User: The target is a histidine-containing phosphotransfer protein from Malvaceae.

Target sequence: MAASSSREALNRELMDIIRSMEQEGMVDFHFRMVHGMKETNGPYFFASLLPTFCRDSAETFRYLASALGQTVLNYHNLVELSIKIKGSASSIGACRMADACDAVQRAAERREDKESLVTALNAAKQVFVGVQEKMNTLVQLERRIISRETAGP

Starting antibody Fv, with heavy (HC) and light (LC) chains each numbered sequentially: VH: EVKLVESGGDLVKPGGSLKLSCAASGFTFSLSFMSWVRQTPDKRLEWVATITNIENLTYYPDSVKGRFTISRDNAKNTLYLQMSSLKSEDTAMYYCARVNLRPFYGMDYWGQGTTVTVSS VL: DIELTQSPSSLTVTAGEKVTMSCKSSQSLYRKYLEVDLLTWYQQKPGQPPKLLIYWASNRASGVPDRFTGSGSGRDFTLTISSVQAEDLAVYYCQNFDVSRTTFGAGTKLELK

This is the structural model for those sequences.
Amino acid sequence: MAASSSREALNRELMDIIRSMEQEGMVDFHFRMVHGMKETNGPYFFASLLPTFCRDSAETFRYLASALGQTVLNYHNLVELSIKIKGSASSIGACRMADACDAVQRAAERREDKESLVTALNAAKQVFVGVQEKMNTLVQLERRIISRETAGP
Amino acid sequence: EVKLVESGGDLVKPGGSLKLSCAASGFTFSLSFMSWVRQTPDKRLEWVATITNIENLTYYPDSVKGRFTISRDNAKNTLYLQMSSLKSEDTAMYYCARVNLRPFYGMDYWGQGTTVTVSS
Amino acid sequence: DIELTQSPSSLTVTAGEKVTMSCKSSQSLYRKYLEVDLLTWYQQKPGQPPKLLIYWASNRASGVPDRFTGSGSGRDFTLTISSVQAEDLAVYYCQNFDVSRTTFGAGTKLELK
Repeated sequence: MAASSSREALNRELMDIIRSMEQEGMVDFHFRMVHGMKETNGPYFFASLLPTFCRDSAETFRYLASALGQTVLNYHNLVELSIKIKGSASSIGACRMADACDAVQRAAERREDKESLVTALNAAKQVFVGVQEKMNTLVQLERRIISRETAGP
Repeated sequence: EVKLVESGGDLVKPGGSLKLSCAASGFTFSLSFMSWVRQTPDKRLEWVATITNIENLTYYPDSVKGRFTISRDNAKNTLYLQMSSLKSEDTAMYYCARVNLRPFYGMDYWGQGTTVTVSS
Repeated sequence: DIELTQSPSSLTVTAGEKVTMSCKSSQSLYRKYLEVDLLTWYQQKPGQPPKLLIYWASNRASGVPDRFTGSGSGRDFTLTISSVQAEDLAVYYCQNFDVSRTTFGAGTKLELK
């Protein structure tokens, strides 16, 4: 009885955070659907997916920053890296991050100067940091919810 | 402008194999979920398979699980359905459908279909 | 597994009449984490693939005329056509839509006199 109540309180808190992220436009409904996929793919699905997304995104932002640090810009490479991280954000429902990465992609396609591209990249990075903070909180909650269930591995 | 074109439907004998294709255009295929849905001669619709773009997870109903494999080639904008151990009850028109993800979920575009007939 | 029962199996009406058709689910289609009913309606005209009409029980898809109304919740859902037009001749299917699993009702055929 007490463990069940605690689990429901944690689920309510998790869902409140997701609703808040949706309301401020950080994520769309697809993010909520991705969370629900744990019903088919096992209780750890969301808790493992989010850290992988954050780690891979951080790596790609490092590659973008490195590419912008070069004396002569490779615009094709900048477009490719921007498409990669935009696609990853879209796949998980991080719509604000996807839009910010689209802005980097478009600036690279238009062959804008380095200062413009750095500005767009920094804006996208700030969106990512905000998303990562929320996702870290969600992972901690999800792991606590799982620990209160009997269906763990 | 979204266009889905199925091909590969044929007459096959029970126990046979067949691979269906669906050529997609007019949207970003690599970011979409895609499904196969069949319509049997009695006009019933039956979901057959879904593939996501999240770790390429796939889903099947029990009726085809283990016999059918959905796959995609994002470089070619093409969806596939590999069918094996075909049975007479697999006779149907097979549709390729895009799963809309924003702002709602639904199969919002369907192809024209390709006919599979499994007969002795 | 979730079964969807559509009734009636067919309807014959005069243009301009109001029609109502039912879709009943063996289990609730309300998804707590999604906060919606995962009930979808499709229209299939003769010789055409299905066309999306209604999502989440009551929301019209883009380009769907206002005469189509979805309603209901939980296990009981209704599609209403307020004034049937000649172009509404079709079979109407309900679906419990979920990415990982989905089923369709058997359909309701709408014919005009």

Model: All structures and binding effects described here come from computational prediction, not laboratory measurement.

User: LC Tyr33 rests against the target's Met15 and His35, and its backbone hydrogen-bonds to Arg32. LC Asp98 has no lasting target contact. Would LC Tyr33 to Lys with LC Asp98 to Gly make the binder better?

Model: Probably not; predicted binding is far worse, with no reliable placement on the target. Lysine may be a poor substitute for the ring, or glycine may loosen its loop. The starting design remains the reference.

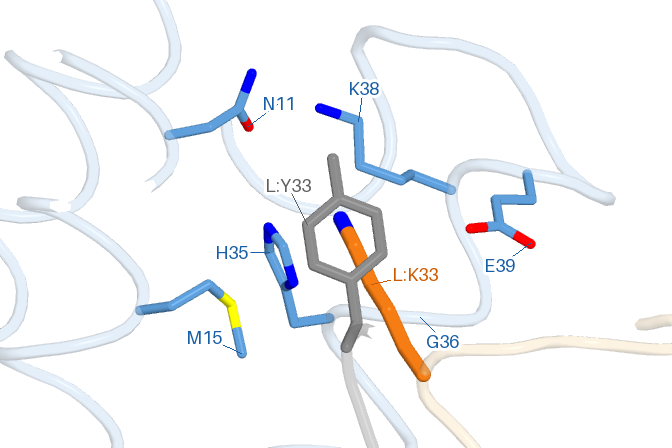
LC Tyr33 to Lys near target Met15, His35 and Glu39, with the old side chain gray, the new one orange and target residues blue. Here and below, any dashes link polar atoms that lie close in one sampled model; the text follows the consensus of the predictions, so the two can differ.

User: LC Glu35 forms salt bridges with the target's Arg19 and Arg32, and LC Trp56 lies against its Phe29. Can LC Glu35 to Trp plus LC Trp56 to Tyr be regarded as beneficial?

Model: No, the pair is predicted to be highly detrimental, leaving the pose uncertain. Removing the acid between two arginines is a plausible cause, though the smaller ring at LC 56 could also contribute.

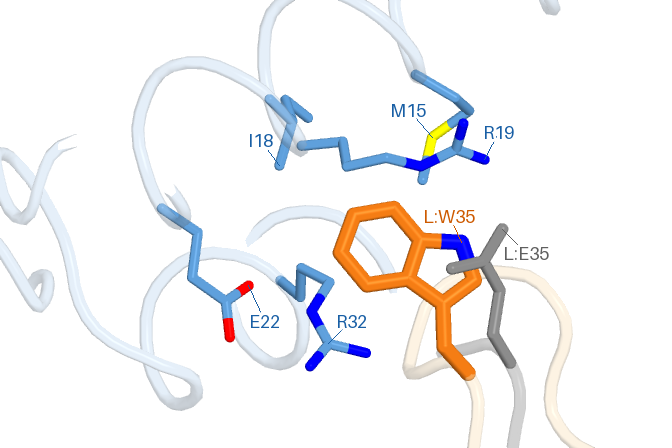
LC Glu35 to Trp near target Arg19 and Arg32.

User: Is it correct that LC Tyr33 to Val alone, replacing the ring beside target Met15 and His35, outperforms the reference?

Model: No, it underperforms badly in the prediction, and no dependable pose emerges. Valine still has a backbone to offer Arg32, so the tyrosine's reach and flat surface seem to matter.

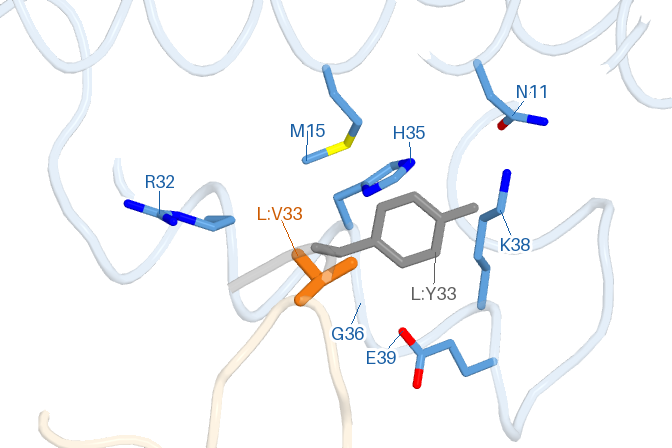
LC Tyr33 to Val near target Met15, Arg32 and His35.

User: HC Ile54 nestles against the target's Val34, Met37 and Leu49. Which direction does binding move with HC Ile54 to Phe?

Model: Sharply downward, in the model. The phenylalanine meets target Ser91 instead, while HC Arg102 gains contact with Cys95 but loses His30 and its hydrogen bond to the Ser90 backbone. The ring probably fits this hydrophobic patch poorly and shifts the binder.

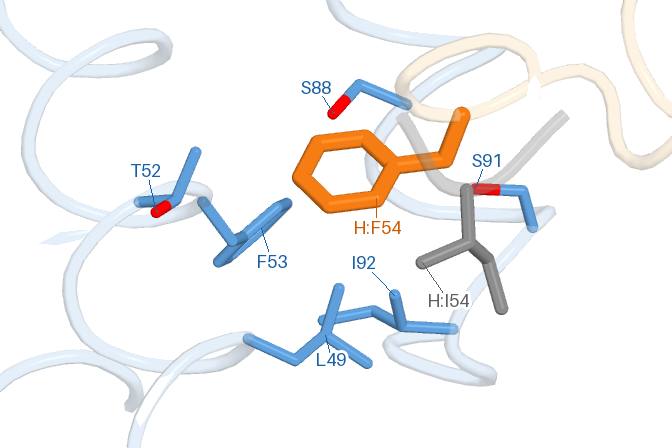
HC Ile54 to Phe near target Leu49, Ser88 and Ser91, with the old binder laid onto the new pose.

User: HC Tyr105 hydrogen-bonds to the target's His30 and leans on Met33. How does HC Tyr105 to Trp change affinity?

Model: It is expected to lower it greatly, and the complex cannot be modelled with confidence. Tryptophan lacks the hydroxyl and is bulkier, so aromatic character alone appears insufficient.

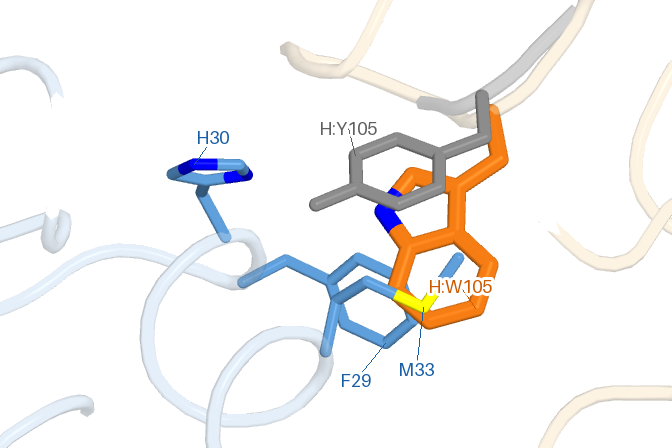
HC Tyr105 to Trp near target Phe29, His30 and Met33, with the variant laid onto the earlier pose.

User: HC Arg102 touches the target's Asp28 and His30, with a salt bridge to Asp28 and a hydrogen bond to the Ser90 backbone. Would HC Arg102 to Ser improve the binder?

Model: Probably not; it looks much worse in the prediction, with no settled pose. Serine is short and uncharged, so it presumably cannot link those two parts of the target.

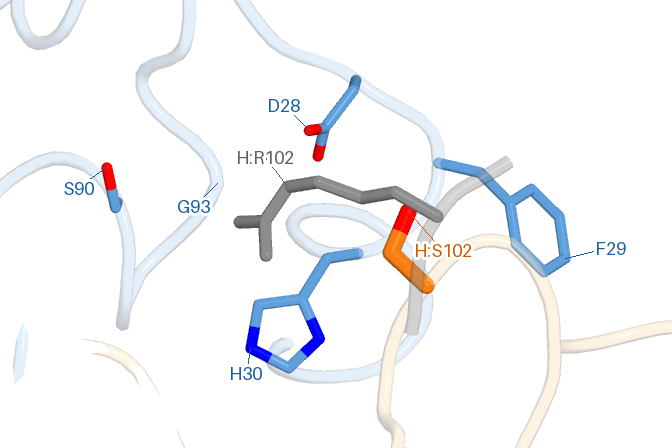
HC Arg102 to Ser near target Asp28, His30 and Ser90.

User: HC Leu57 sits against the target's Phe45. Is HC Leu57 to Phe beneficial for engaging the target?

Model: No, computed binding suffers severely, and the binder's position becomes uncertain. Two rings can stack favorably, but this spot may suit only leucine's more compact, branched shape.

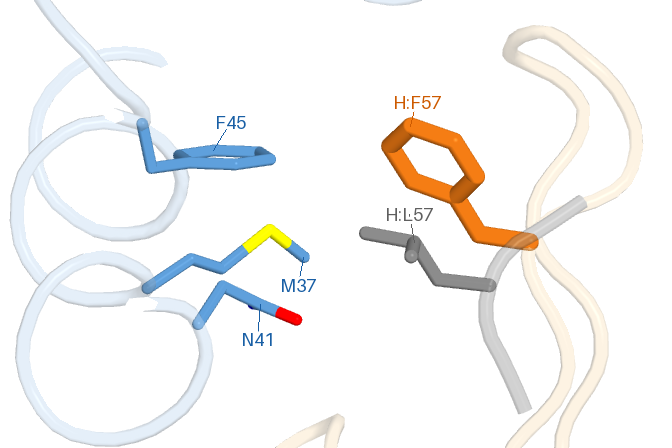
HC Leu57 to Phe near target Met37, Asn41 and Phe45.

User: LC Val36 makes no consistent target contact, unlike LC Tyr33 at target Met15, Arg32 and His35. Does LC Tyr33 to Thr with LC Val36 to Leu outperform the reference?

Model: No, it is predicted to fall far short, without a trustworthy pose. Threonine is shaped like the valine tried at LC 33, so the missing ring could be explanation enough. The leucine's own effect is unknown.

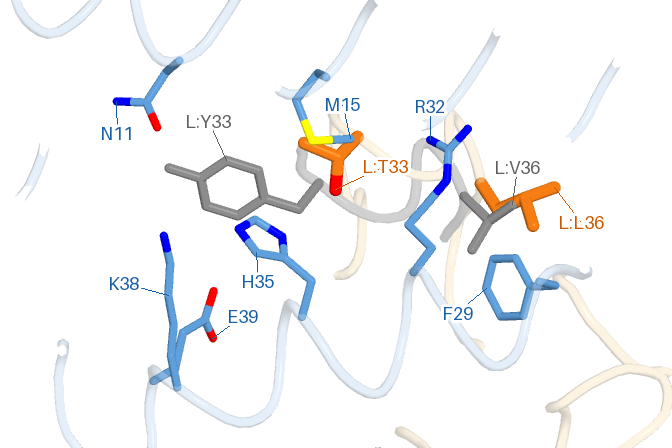
LC Tyr33 to Thr and LC Val36 to Leu near target Phe29, Arg32 and His35, with the variant laid onto the earlier pose.

User: LC Arg31 forms a salt bridge with the target's Glu39, and LC Leu34 contacts its Phe29, Arg32 and Met33. Which way does binding move with LC Arg31 to Ser and LC Leu34 to Val?

Model: Upward, by the prediction, so this candidate becomes the reference. Ser31 makes no lasting contact, while Val34 keeps all three of leucine's partners. LC Tyr33 leaves target Met15, settles against Gly36 and hydrogen-bonds to Glu39. The smaller side chains may let the loop seat better, though neither swap can be credited alone.

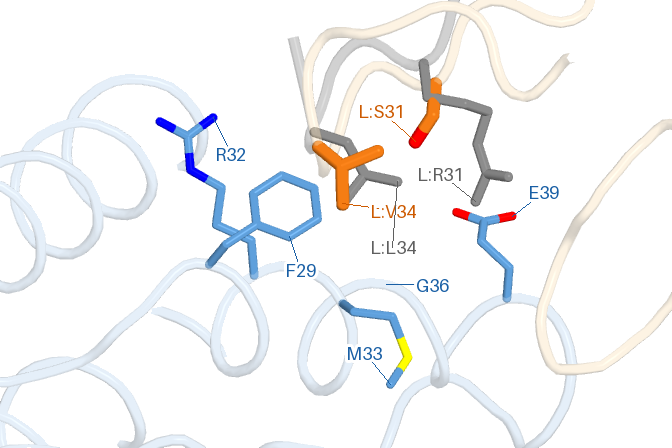
LC Leu34 to Val and LC Arg31 to Ser near target Phe29, Arg32, Met33 and Glu39.

User: In this reference, HC Phe33 touches the target's His30 and Met33, and HC Tyr105 its Phe29 and Met33. What do HC Phe33 to Gln and HC Tyr105 to Val do to affinity?

Model: Together they lower predicted affinity steeply. Neither new residue holds a target contact, and HC Ile54 loses target Met37. Removing both rings likely uncovers the patch around Met33.

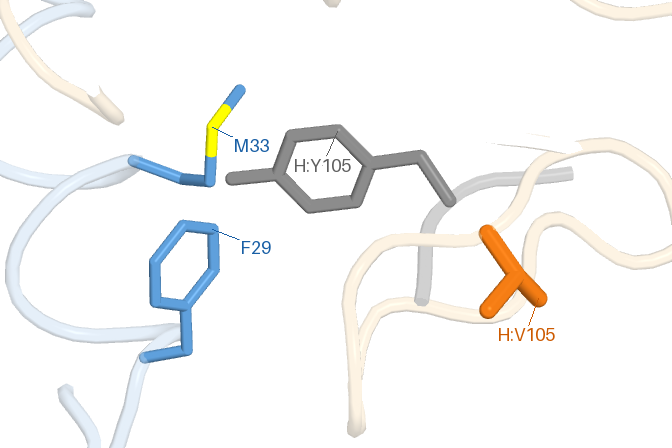
HC Tyr105 to Val near target Phe29 and Met33.

User: HC Thr52 only grazes the target's Met37. Would HC Thr52 to His make the binder better?

Model: Probably not; modelled binding is far poorer, and no convincing pose appears. So slight a contact explains little, but a ring might crowd the loop carrying HC Asn53 and Ile54.

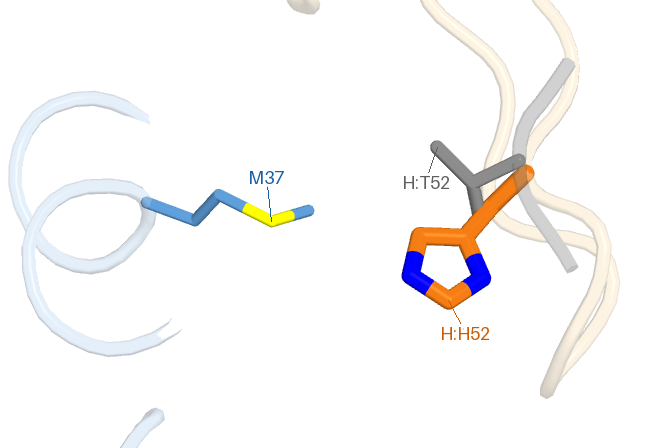
HC Thr52 to His near target Met37, with the variant laid onto the earlier pose.

User: HC Ile54 now contacts the target's Met37, Leu49 and Ser91, and HC Leu57 still meets Phe45. Can HC Ile54 to Asn with HC Leu57 to His be considered beneficial?

Model: No, the prediction finds it strongly detrimental. Asn54 merely brushes target Gly87, Ser88 and Ser91, and His57 finds no stable partner. HC Leu31 trades target Ser90 for Lys86, HC Phe33 loses Met33, and HC Tyr59 loses Thr40. Polar replacements probably give up useful hydrophobic packing.

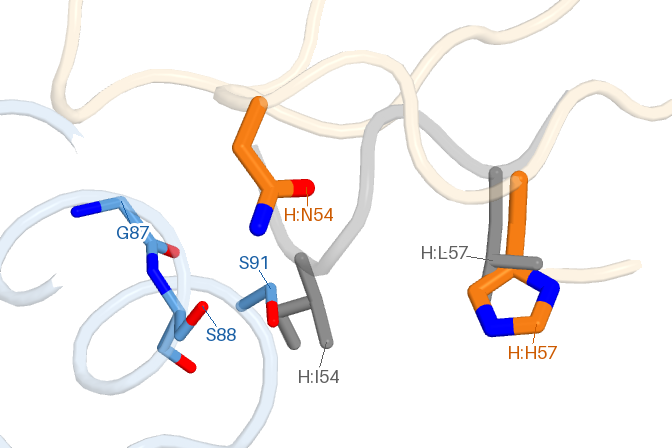
HC Ile54 to Asn and HC Leu57 to His near target Gly87, Ser88 and Ser91, with the old binder laid onto the new pose.

User: HC Tyr59 lies against the target's Thr40 and Asn41, hydrogen-bonding to the latter, and HC Leu57 touches Phe45. Does HC Leu57 to Tyr with HC Tyr59 to Met beat the reference?

Model: No, it is computed to do far worse, with an unresolved pose. Tyrosine at HC 57 may fit as poorly as phenylalanine seemed to, and methionine cannot supply Tyr59's hydroxyl. Their effects cannot be separated.

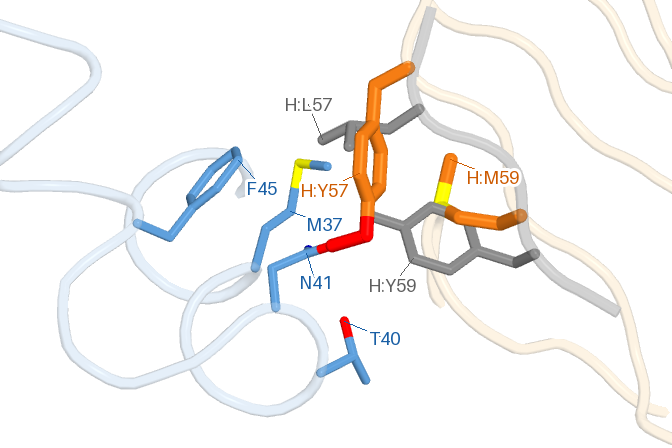
HC Tyr59 to Met and HC Leu57 to Tyr near target Thr40, Asn41 and Phe45.

User: LC Val34 fits against the target's Phe29, Arg32 and Met33. Which direction does binding take with LC Val34 to Ser?

Model: Far downward, according to the model, which cannot place the binder reliably. Leucine and valine both cover this largely nonpolar patch, whereas serine is probably too small and polar.

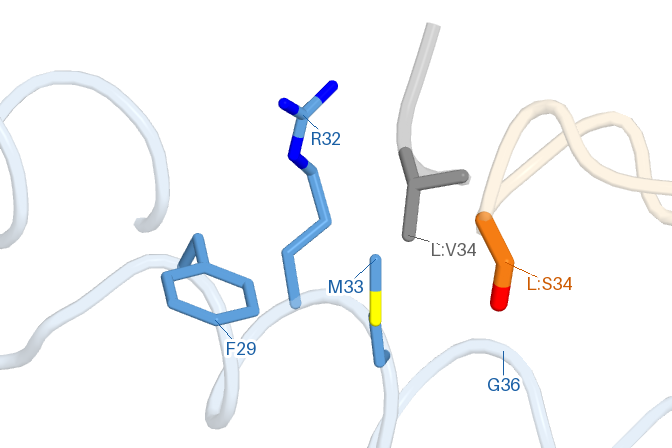
LC Val34 to Ser near target Phe29, Arg32 and Met33.

User: Returning to HC Thr52 and its faint contact with target Met37, how does HC Thr52 to Asp change affinity?

Model: It raises predicted affinity, making this the new reference. Asp52 itself has no steady target contact, but HC Asn53 gains a hydrogen bond to the target's Gly87 backbone, and HC Ile54 gains Gly87 and Ser88 while leaving Met37. HC Leu31 loses Ser90, and HC Phe33 loses Met33. The benefit seems indirect: aspartate, smaller than histidine and negatively charged, may favor a different seating of the loop.

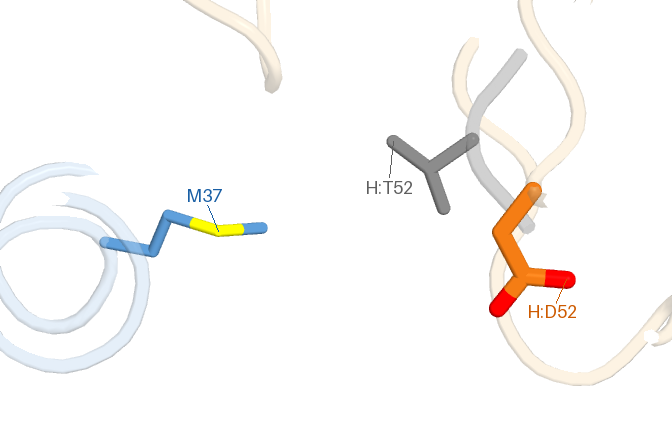
HC Thr52 to Asp near target Met37.

User: LC Tyr33 now lies along the target's His35, Gly36, Lys38 and Glu39, hydrogen-bonding to Glu39 and, through its backbone, to Arg32. Would LC Tyr33 to Gln be an improvement?

Model: Probably not; predicted binding drops heavily, and the pose is unreliable. Glutamine can form hydrogen bonds but, like lysine, valine and threonine, lacks the broad ring that appears to suit this helix.

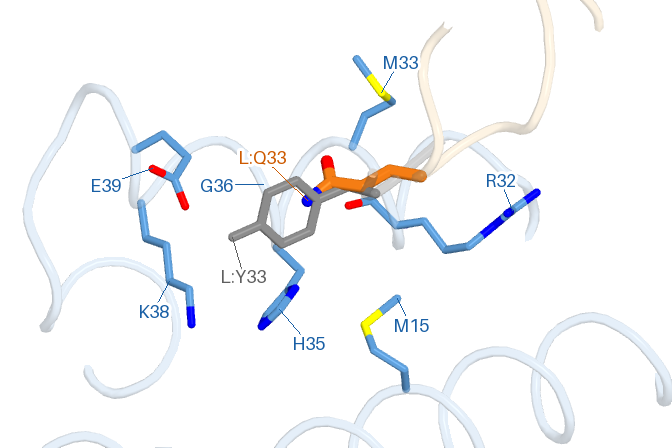
LC Tyr33 to Gln near target Arg32, His35, Gly36, Lys38 and Glu39.

User: HC Pro103 scarcely reaches the target's Phe29. Is HC Pro103 to Phe beneficial?

Model: No, it is expected to be very detrimental. The phenylalanine finds no lasting contact, HC Tyr105 loses its hydrogen bond to target His30, and HC Ile54 loses Ser88. Proline's rigidity may help hold the loop in shape.

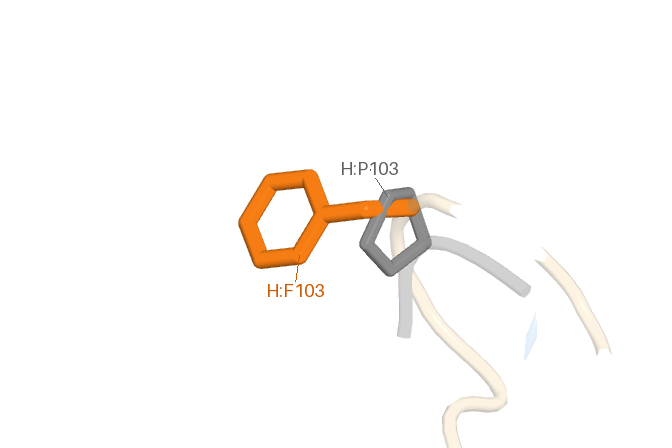
HC Pro103 to Phe, with no target residue close enough to be drawn.

User: Which design comes out best, and what does this target want from a binder?

Model: The best carries LC Arg31 to Ser, LC Leu34 to Val and HC Thr52 to Asp. It is predicted to bind far better than the start, with a confidently modelled interface.

Its sequence: VH: EVKLVESGGDLVKPGGSLKLSCAASGFTFSLSFMSWVRQTPDKRLEWVATIDNIENLTYYPDSVKGRFTISRDNAKNTLYLQMSSLKSEDTAMYYCARVNLRPFYGMDYWGQGTTVTVSS VL: DIELTQSPSSLTVTAGEKVTMSCKSSQSLYSKYVEVDLLTWYQQKPGQPPKLLIYWASNRASGVPDRFTGSGSGRDFTLTISSVQAEDLAVYYCQNFDVSRTTFGAGTKLELK

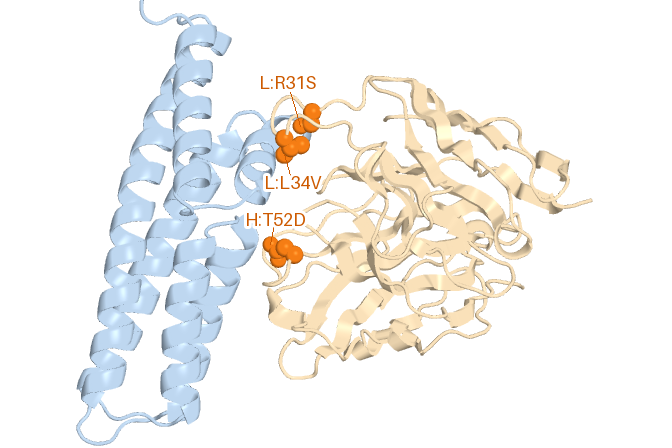
The whole final complex, with the target pale blue, the binder pale orange and side chains that differ from the start as orange spheres.

On the light chain, the predictions favor tyrosine at LC 33 along target His35 to Glu39, and a compact hydrophobic residue at LC 34 against Phe29 and Met33. They also favor retaining LC Glu35 by target Arg19 and Arg32 and LC Trp56 on Phe29, although those two were only changed together.

On the heavy chain, they favor HC Arg102 linking target Asp28 and Ser90, HC Tyr105 at Phe29, His30 and Met33, and branched aliphatic residues at HC 54, by Gly87, Ser88 and Ser91, and HC 57, by Phe45. HC Asp52 and Pro103 seem to support their neighbors' contacts.

The predictions argue against removing the ring at LC 33 or the arginine at HC 102, putting serine at LC 34, or introducing bulkier rings at HC 52, 54, 57, 103 or 105. Both modelled gains come with rearranged neighboring contacts, while the swapped residues themselves acquire no new partners.